Q: How does a nanobody grip a mostly helical surface where aromatic and greasy side chains lie among charged ones? The target is a DUF2019 domain-containing protein from Archangiaceae.

Target: MKKARLKTLSTENLIEEFRTLSSEHIRAIREGPLGHANRKYETLVAIRGELRERGSEAKHQLLELLTAPDLGTRFWAASSILTFAPHAGERERAEQVLTELAQTQKNSLGFKASMVLEQWKAGTFNPP

Starting binder: EVQLVESGGGLVQPGGSLRLSCAASGFTFSDSTMSWVRQAPGKGLEWIGRISTGGSTYYNPSLKSLVTISRDNSKNTLYLQMNSLRAEDTATYYCARLGKTDPLKQYWGQGTTVTVSS

In silico complex, binder last:
């Protein structure tokens, strides 16, 4: 998605797109088709970048997705919040979501959550 | 374009062994961390393990004694050796290329099916 187009969208619309695409991305990984996941990933990364540039109001709205019903959305929100220079409380909330996913999900989502936590603890988690 | 093509699946008897292959193209295979995952019918994906660029392996603890991951960089090929197969090992097996700095970016093959049945 073009960066210039993202700047024309409201923060609320970006958060809704993020919520929808994060669910679709994780579903594609879980159920297939696996070959489409990278395009959804690229769009989510672009949206996350624009939200990060918008500052603390966008971060606040993204934090609300940590309790979304969809586990894929919780995962994307939690891993993304780690890249928003979170305060200690925000960091703990994101880490807790990832820990719970890693412990309860015996599938690719749980594996991804454990990898993010491993990289985060090692200081090597550096997504775009 | 990144392509990953799994092969070597099929019907095998309980207690048997099978080696799966994953042919890689479209990227520098020797610089990539690679992984195997599987999906049993009606179940979610279960990771099997990963192998680093230098050959170091890390396995799902529940599968560690049953599987061996190896790579041949000269052939751009990833391998999964499975032993003592049981009915619960019936699944579609996928190889994946892992993103170096982002576990959320992965490239997946289309899978090869292993059926363990007497």
């Amino acid at each position: 998605m073009k960066k210039a187009r993202l700047k024309t969208l409201s923060t609320e619309n970006l958060i809704e797109e993020f919520r929808t695409l994060s669910s679709e991305h994780i579903r594609a990984i879980r159920e297939g088709p696996l070959g489409h996941a990278n395009r959804k990933y690229e769009t989510l990364v672009a949206i996350r970048g624009e939200l990060r540039e918008r500052g603390s109001e966008a971060k606040h709205q993204l934090l609300e997705l940590l309790t979304a019903p969809d586990l894929g959305t919780r995962f994307w929100a939690a891993s993304s919040i780690l890249t928003f220079a979170p305060h200690a409380g925000e960091r703990e909330r994101a880490e807790q979501v990832l820990t719970e996913l890693a412990q309860t999900q015996k599938n690719s989502l749980g594996f991804k959550a454990s990898m993010v936590l491993e990289q985060w603890k090692a200081g090597t988690f550096n997504p775009p | 374009e990144v392509q990953l093509v799994e092969s070597g699946g099929g019907l095998v008897q309980p207690g048997g062994s099978l080696r799966l292959s994953c042919a890689a193209s479209g990227f520098t295979f020797s610089d990539s961390t690679m992984s195997w995952v599987r999906q049993a019918p009606g179940k979610g994906l279960e990771w099997i393990g990963r192998i680093s660029t230098g050959g170091s392996t890390y396995y799902n603890p529940s599968l560690k004694s049953l599987v061996t991951i190896s790579r041949d960089n000269s052939k751009n090929t990833l391998y999964l050796q499975m032993n003592s197969l049981r009915a619960e090992d019936t699944a579609t097996y996928y190889c994946a290329r892992l993103g170096k700095t982002d576990p959320l970016k992965q490239y997946w093959g289309q899978g090869t099916t292993v059926t363990v049945s007497s």

A: It must cover the nonpolar patches while satisfying their polar neighbours. Here the binder's CDR3 loop makes most contacts, supported by CDR2 and the framework. Numbering is sequential along each chain, not an antibody scheme. Every structure and outcome here is computed, and none is measured.

Q: With the start as the reference, how does the D102F, K105W mutant compare?

A: It probably underperforms. Binder Asp102 and Lys105 both lie against target Tyr41, and the aspartate hydrogen-bonds to it. Phenylalanine cannot make that bond, but the mutant has no reliable placement to confirm the cause.

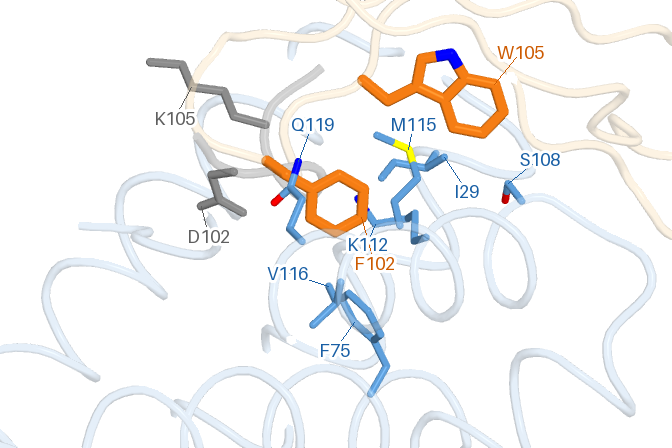
D102F and K105W near target Phe75, Lys112 and Met115, with old side chains gray, new ones orange and target residues blue. The close-ups each come from a single predicted structure, whose polar contacts are dashed; the discussion ignores those that don't recur across predictions.

Q: Is P103R with L104A an upgrade or a downgrade?

A: A predicted downgrade, with an uncertain binding mode. Binder Pro103 rests on target Met115, Val116, Gln119 and Phe125, and binder Leu104 on target Tyr41, Phe75 and Trp76. Adding charge and trimming the leucine plausibly spoil this largely nonpolar fit.

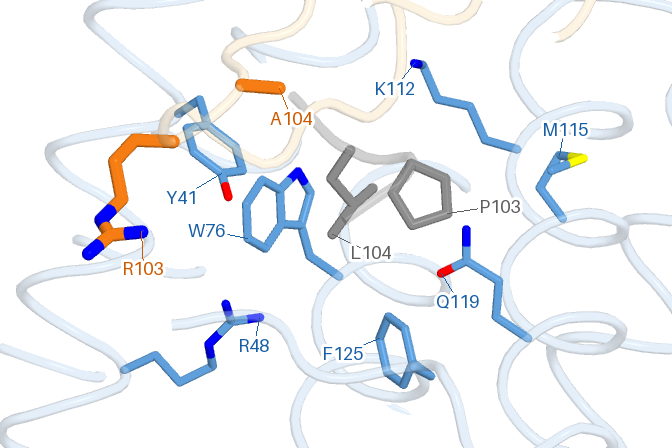
P103R and L104A, overlaid on the earlier pose, near target Trp76 and Met115.

Q: Is T101Y with D102L likely to harm binding?

A: Yes, likely harmful. Binder Thr101 pairs backbones with target Asn126, and leucine cannot replace the aspartate's bond to target Tyr41. The mutant docks too uncertainly to show what survives.

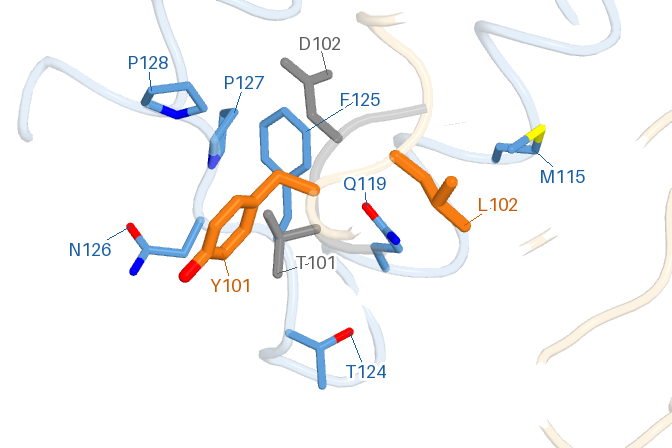
T101Y and D102L near target Asn126 and Pro127.

Q: Would K100F with T101R make the binder better?

A: Probably not; it looks unchanged. Either residue at binder position 100 only grazes target Gln119, and binder Arg101 still hydrogen-bonds to the backbone of target Asn126. The reference stays.

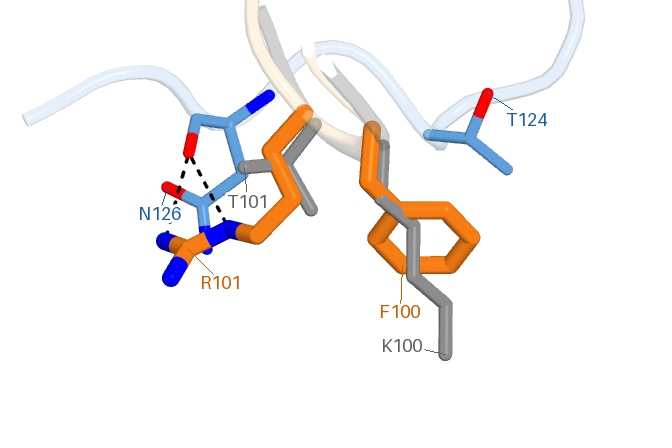
K100F and T101R near target Thr124 and Asn126.

Q: Rate D102R with P103Q: helps, hurts, or neutral?

A: Hurts, by prediction, and no dependable complex emerges. The pair reverses a charge beside target Tyr41 and replaces a compact ring with a flexible polar chain; either could be responsible.

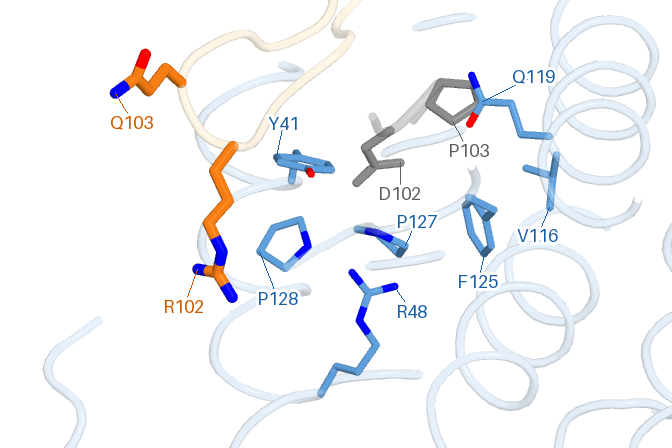
D102R and P103Q, overlaid on the earlier pose, near target Tyr41 and Phe125.

Q: True or false: with T101N and L104F, the binder no longer binds as well as the reference.

A: True, it is predicted to bind less well. Phenylalanine may crowd the target aromatics around binder Leu104, although the mutant's placement is unresolved and the asparagine could contribute.

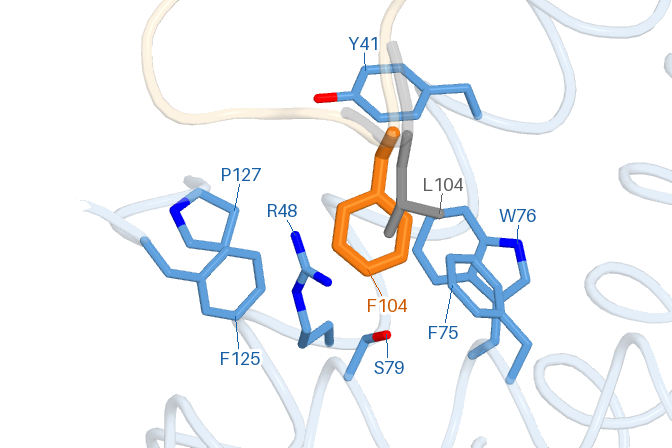
L104F near target Tyr41, Phe75 and Trp76.

Q: How does P103G with Q106L compare?

A: It probably matches the reference, which stays. Binder Gly103 trades proline's packing for a backbone hydrogen bond to target Gln119, while binder Leu106 loses glutamine's bond to target Lys112. New contacts, including a backbone bond from binder Gly99 to target Gln119, may compensate.

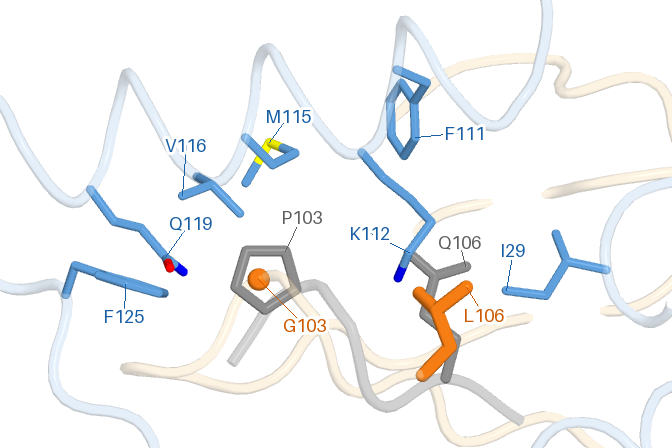
P103G and Q106L near target Lys112 and Gln119.

Q: Is Y58L with L98I an upgrade or a downgrade?

A: A large predicted upgrade, and the new reference. Binder Ile98 meets target Phe111, where leucine had no lasting contact. The backbones of binder Gly99 and Asp102 gain bonds to target Gln119, and binder Lys105 forms a salt bridge with target Glu42. Isoleucine branches closer to the backbone and may settle the loop. Binder position 58 holds no stable contact either way, but an indirect contribution remains possible.

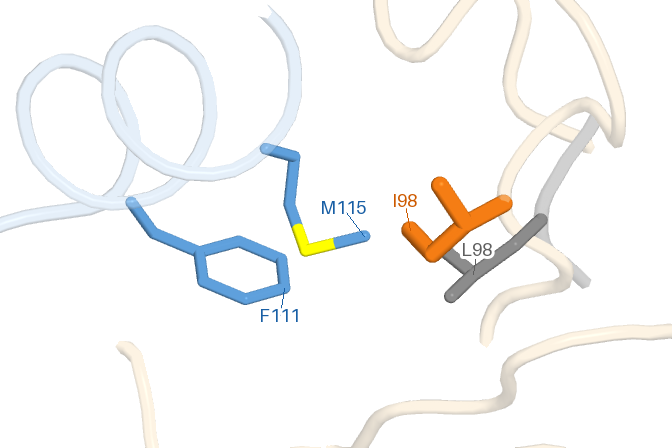
L98I near target Phe111 and Met115.

Q: Is D102Y with Q106N likely to be harmful?

A: Yes, likely very harmful. Binder Asp102 and Gln106 hydrogen-bond to target Tyr41 and Lys112, respectively. Tyrosine may be too bulky and asparagine too short, though there is no trustworthy pose to check.

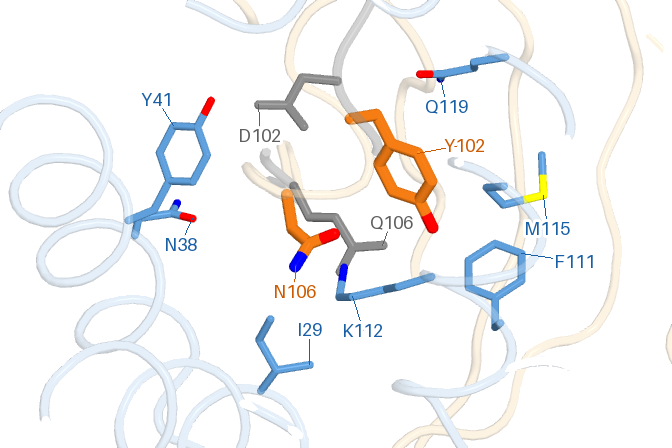
D102Y and Q106N near target Tyr41 and Lys112.

Q: Would G99D with L104F make the binder better?

A: Probably not; it looks far worse. Binder Asp99 keeps the backbone bond, and binder Phe104 keeps leucine's partners while adding target Ser79. However, the loop loses its salt bridge to target Glu42 and backbone bonds from binder Asp102 and Pro103, suggesting that extra bulk displaces it.

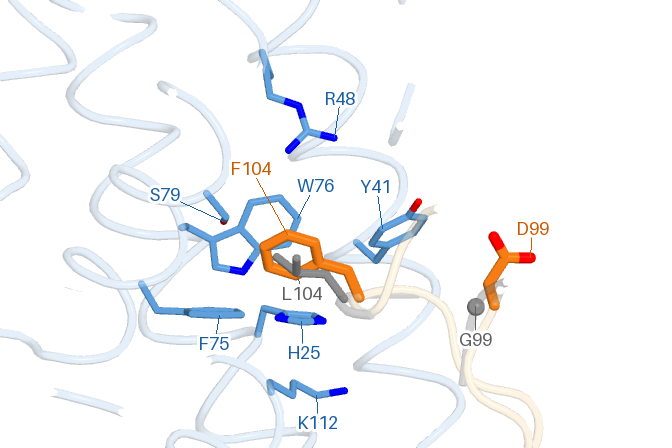
G99D and L104F near target Trp76, Ser79 and Lys112.

Q: Rate S52N with T101R: helps, hurts, or neutral?

A: Helps, in the prediction, and both carry forward. Binder Arg101 keeps threonine's contacts with target Asn126, while neither residue at binder position 52 engages the target consistently. Small gains and losses elsewhere leave the improvement unexplained.

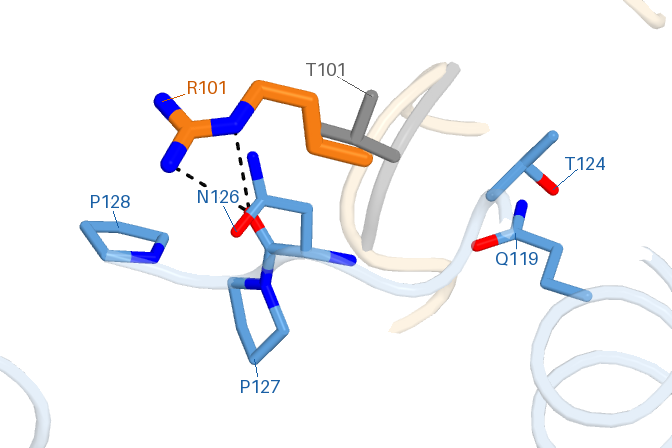
T101R near target Asn126 and Pro127.

Q: True or false: with T33W and Y107W, the binder no longer binds as well as the reference.

A: False; it is expected to bind better, and becomes the reference. In CDR1, binder Thr33 only brushes target Met115, whereas tryptophan spreads over target Met115, Glu118 and Gln119. Binder Trp107 loses tyrosine's faint touch on target Asn38. The broad ring at 33 seems the likelier contributor, though the edits are not separated.

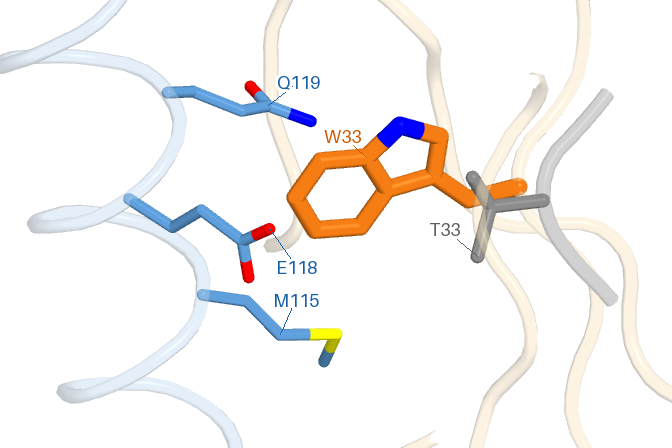
T33W near target Met115, Glu118 and Gln119.

Q: How does I98P with P103A compare?

A: It probably underperforms by a wide margin. Binder Ile98 now lies on target Met115, as does its replacement. Binder Ala103 gains a backbone bond but loses packing against target Gln119 and Phe125. Moving a proline may also restrict the loop unfavorably.

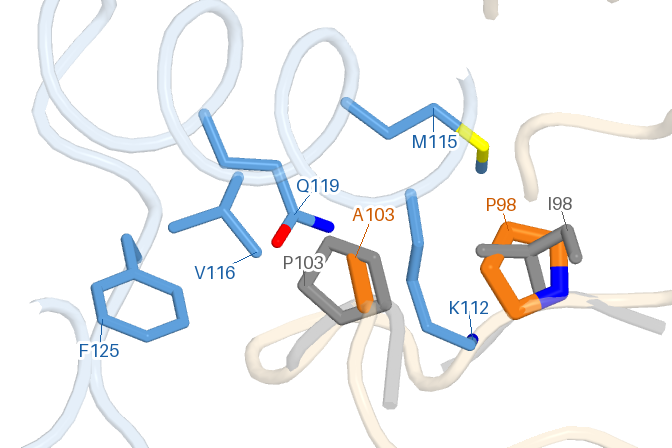
I98P and P103A near target Met115 and Phe125.

Q: Is I98D with D102M an upgrade or a downgrade?

A: A steep predicted downgrade. Binder Asp98 gains a salt bridge to target Lys112, but binder Met102 loses the aspartate's hold on target Tyr41 and Pro127. Backbone bonds to target Gln119 and Asn126 also disappear. The new charge pair apparently cannot repay those losses.

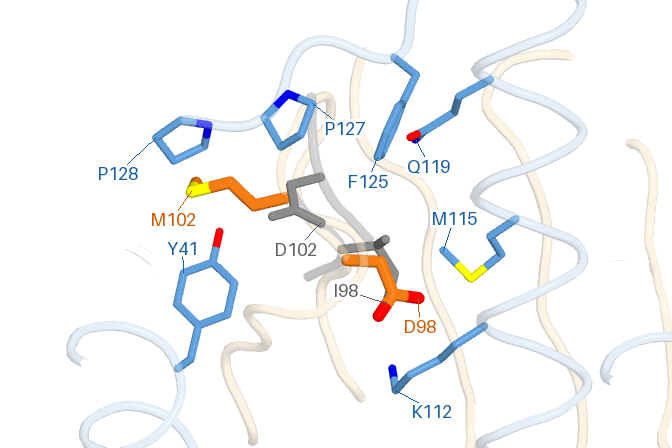
I98D and D102M near target Tyr41, Lys112 and Pro128.

Q: Is W33N with Q106Y likely to be harmful?

A: Yes, likely harmful. Binder Tyr106 preserves glutamine's contacts, but binder Asn33 merely skims target Gln119, and binder Gly99 loses its backbone bond. Losing tryptophan's broad cover is a plausible cause.

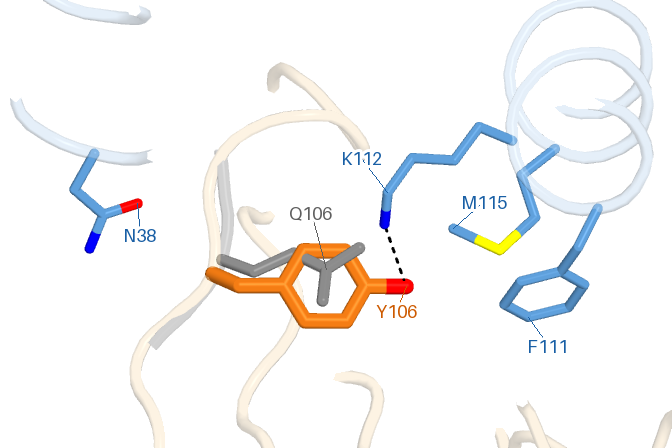
Q106Y near target Asn38 and Lys112.

Q: Would I98F with Q106L make the binder better?

A: Probably not; it looks much worse. Binder Phe98 still reaches target Met115, but binder Leu106 releases target Lys112, and binder Gly99 loses its bond to target Gln119. Q106L is tolerated alongside P103G, so the larger ring or the changed context may matter.

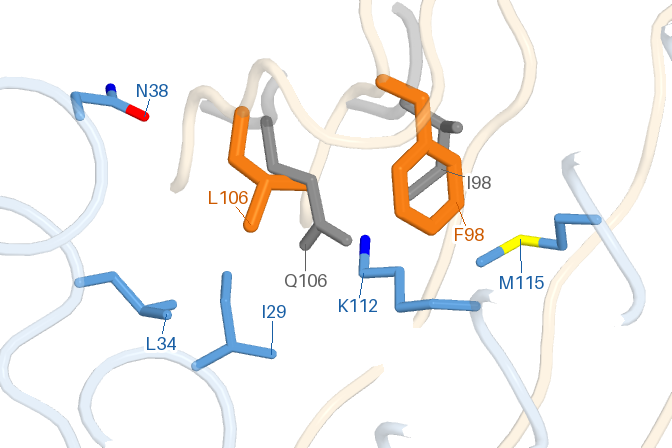
I98F and Q106L near target Lys112 and Met115.

Q: Which design is best overall?

A: The one carrying T33W, S52N, Y58L, L98I, T101R and Y107W. It is predicted to be far better than the start, with a confidently modelled interface.

Its sequence: EVQLVESGGGLVQPGGSLRLSCAASGFTFSDSWMSWVRQAPGKGLEWIGRINTGGSTLYNPSLKSLVTISRDNSKNTLYLQMNSLRAEDTATYYCARIGKRDPLKQWWGQGTTVTVSS

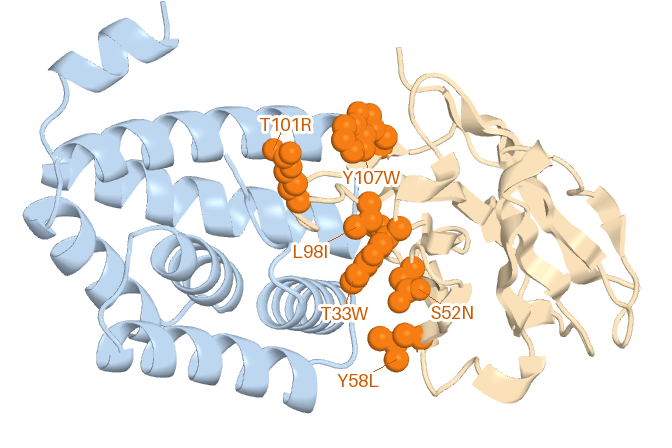
The final complex, with the target pale blue, the binder pale orange and side chains that differ from the start as orange spheres.

Q: What does this target want from a binder?

A: The predictions favor a snug nonpolar centre: binder Ile98, Pro103 and the broad Trp33 around target Met115, with binder Leu104 against target Tyr41, Phe75 and Trp76. Around it they favor matched polar groups, with binder Asp102, Lys105, Gln106 and Arg50 meeting target Tyr41, Glu42, Lys112 and Glu118, respectively. The backbones of binder Gly99 and Arg101 bond to target Gln119 and Asn126, while the unedited framework covers target Leu34 and Phe111.

Because the edits come in pairs, the cautions are tentative. The predictions disfavor replacing binder Asp102, resizing its Leu104, shrinking its Trp33, or putting proline, aspartate or phenylalanine at its position 98. They favor added contact that leaves the CDR3 loop's packing and hydrogen bonds largely intact.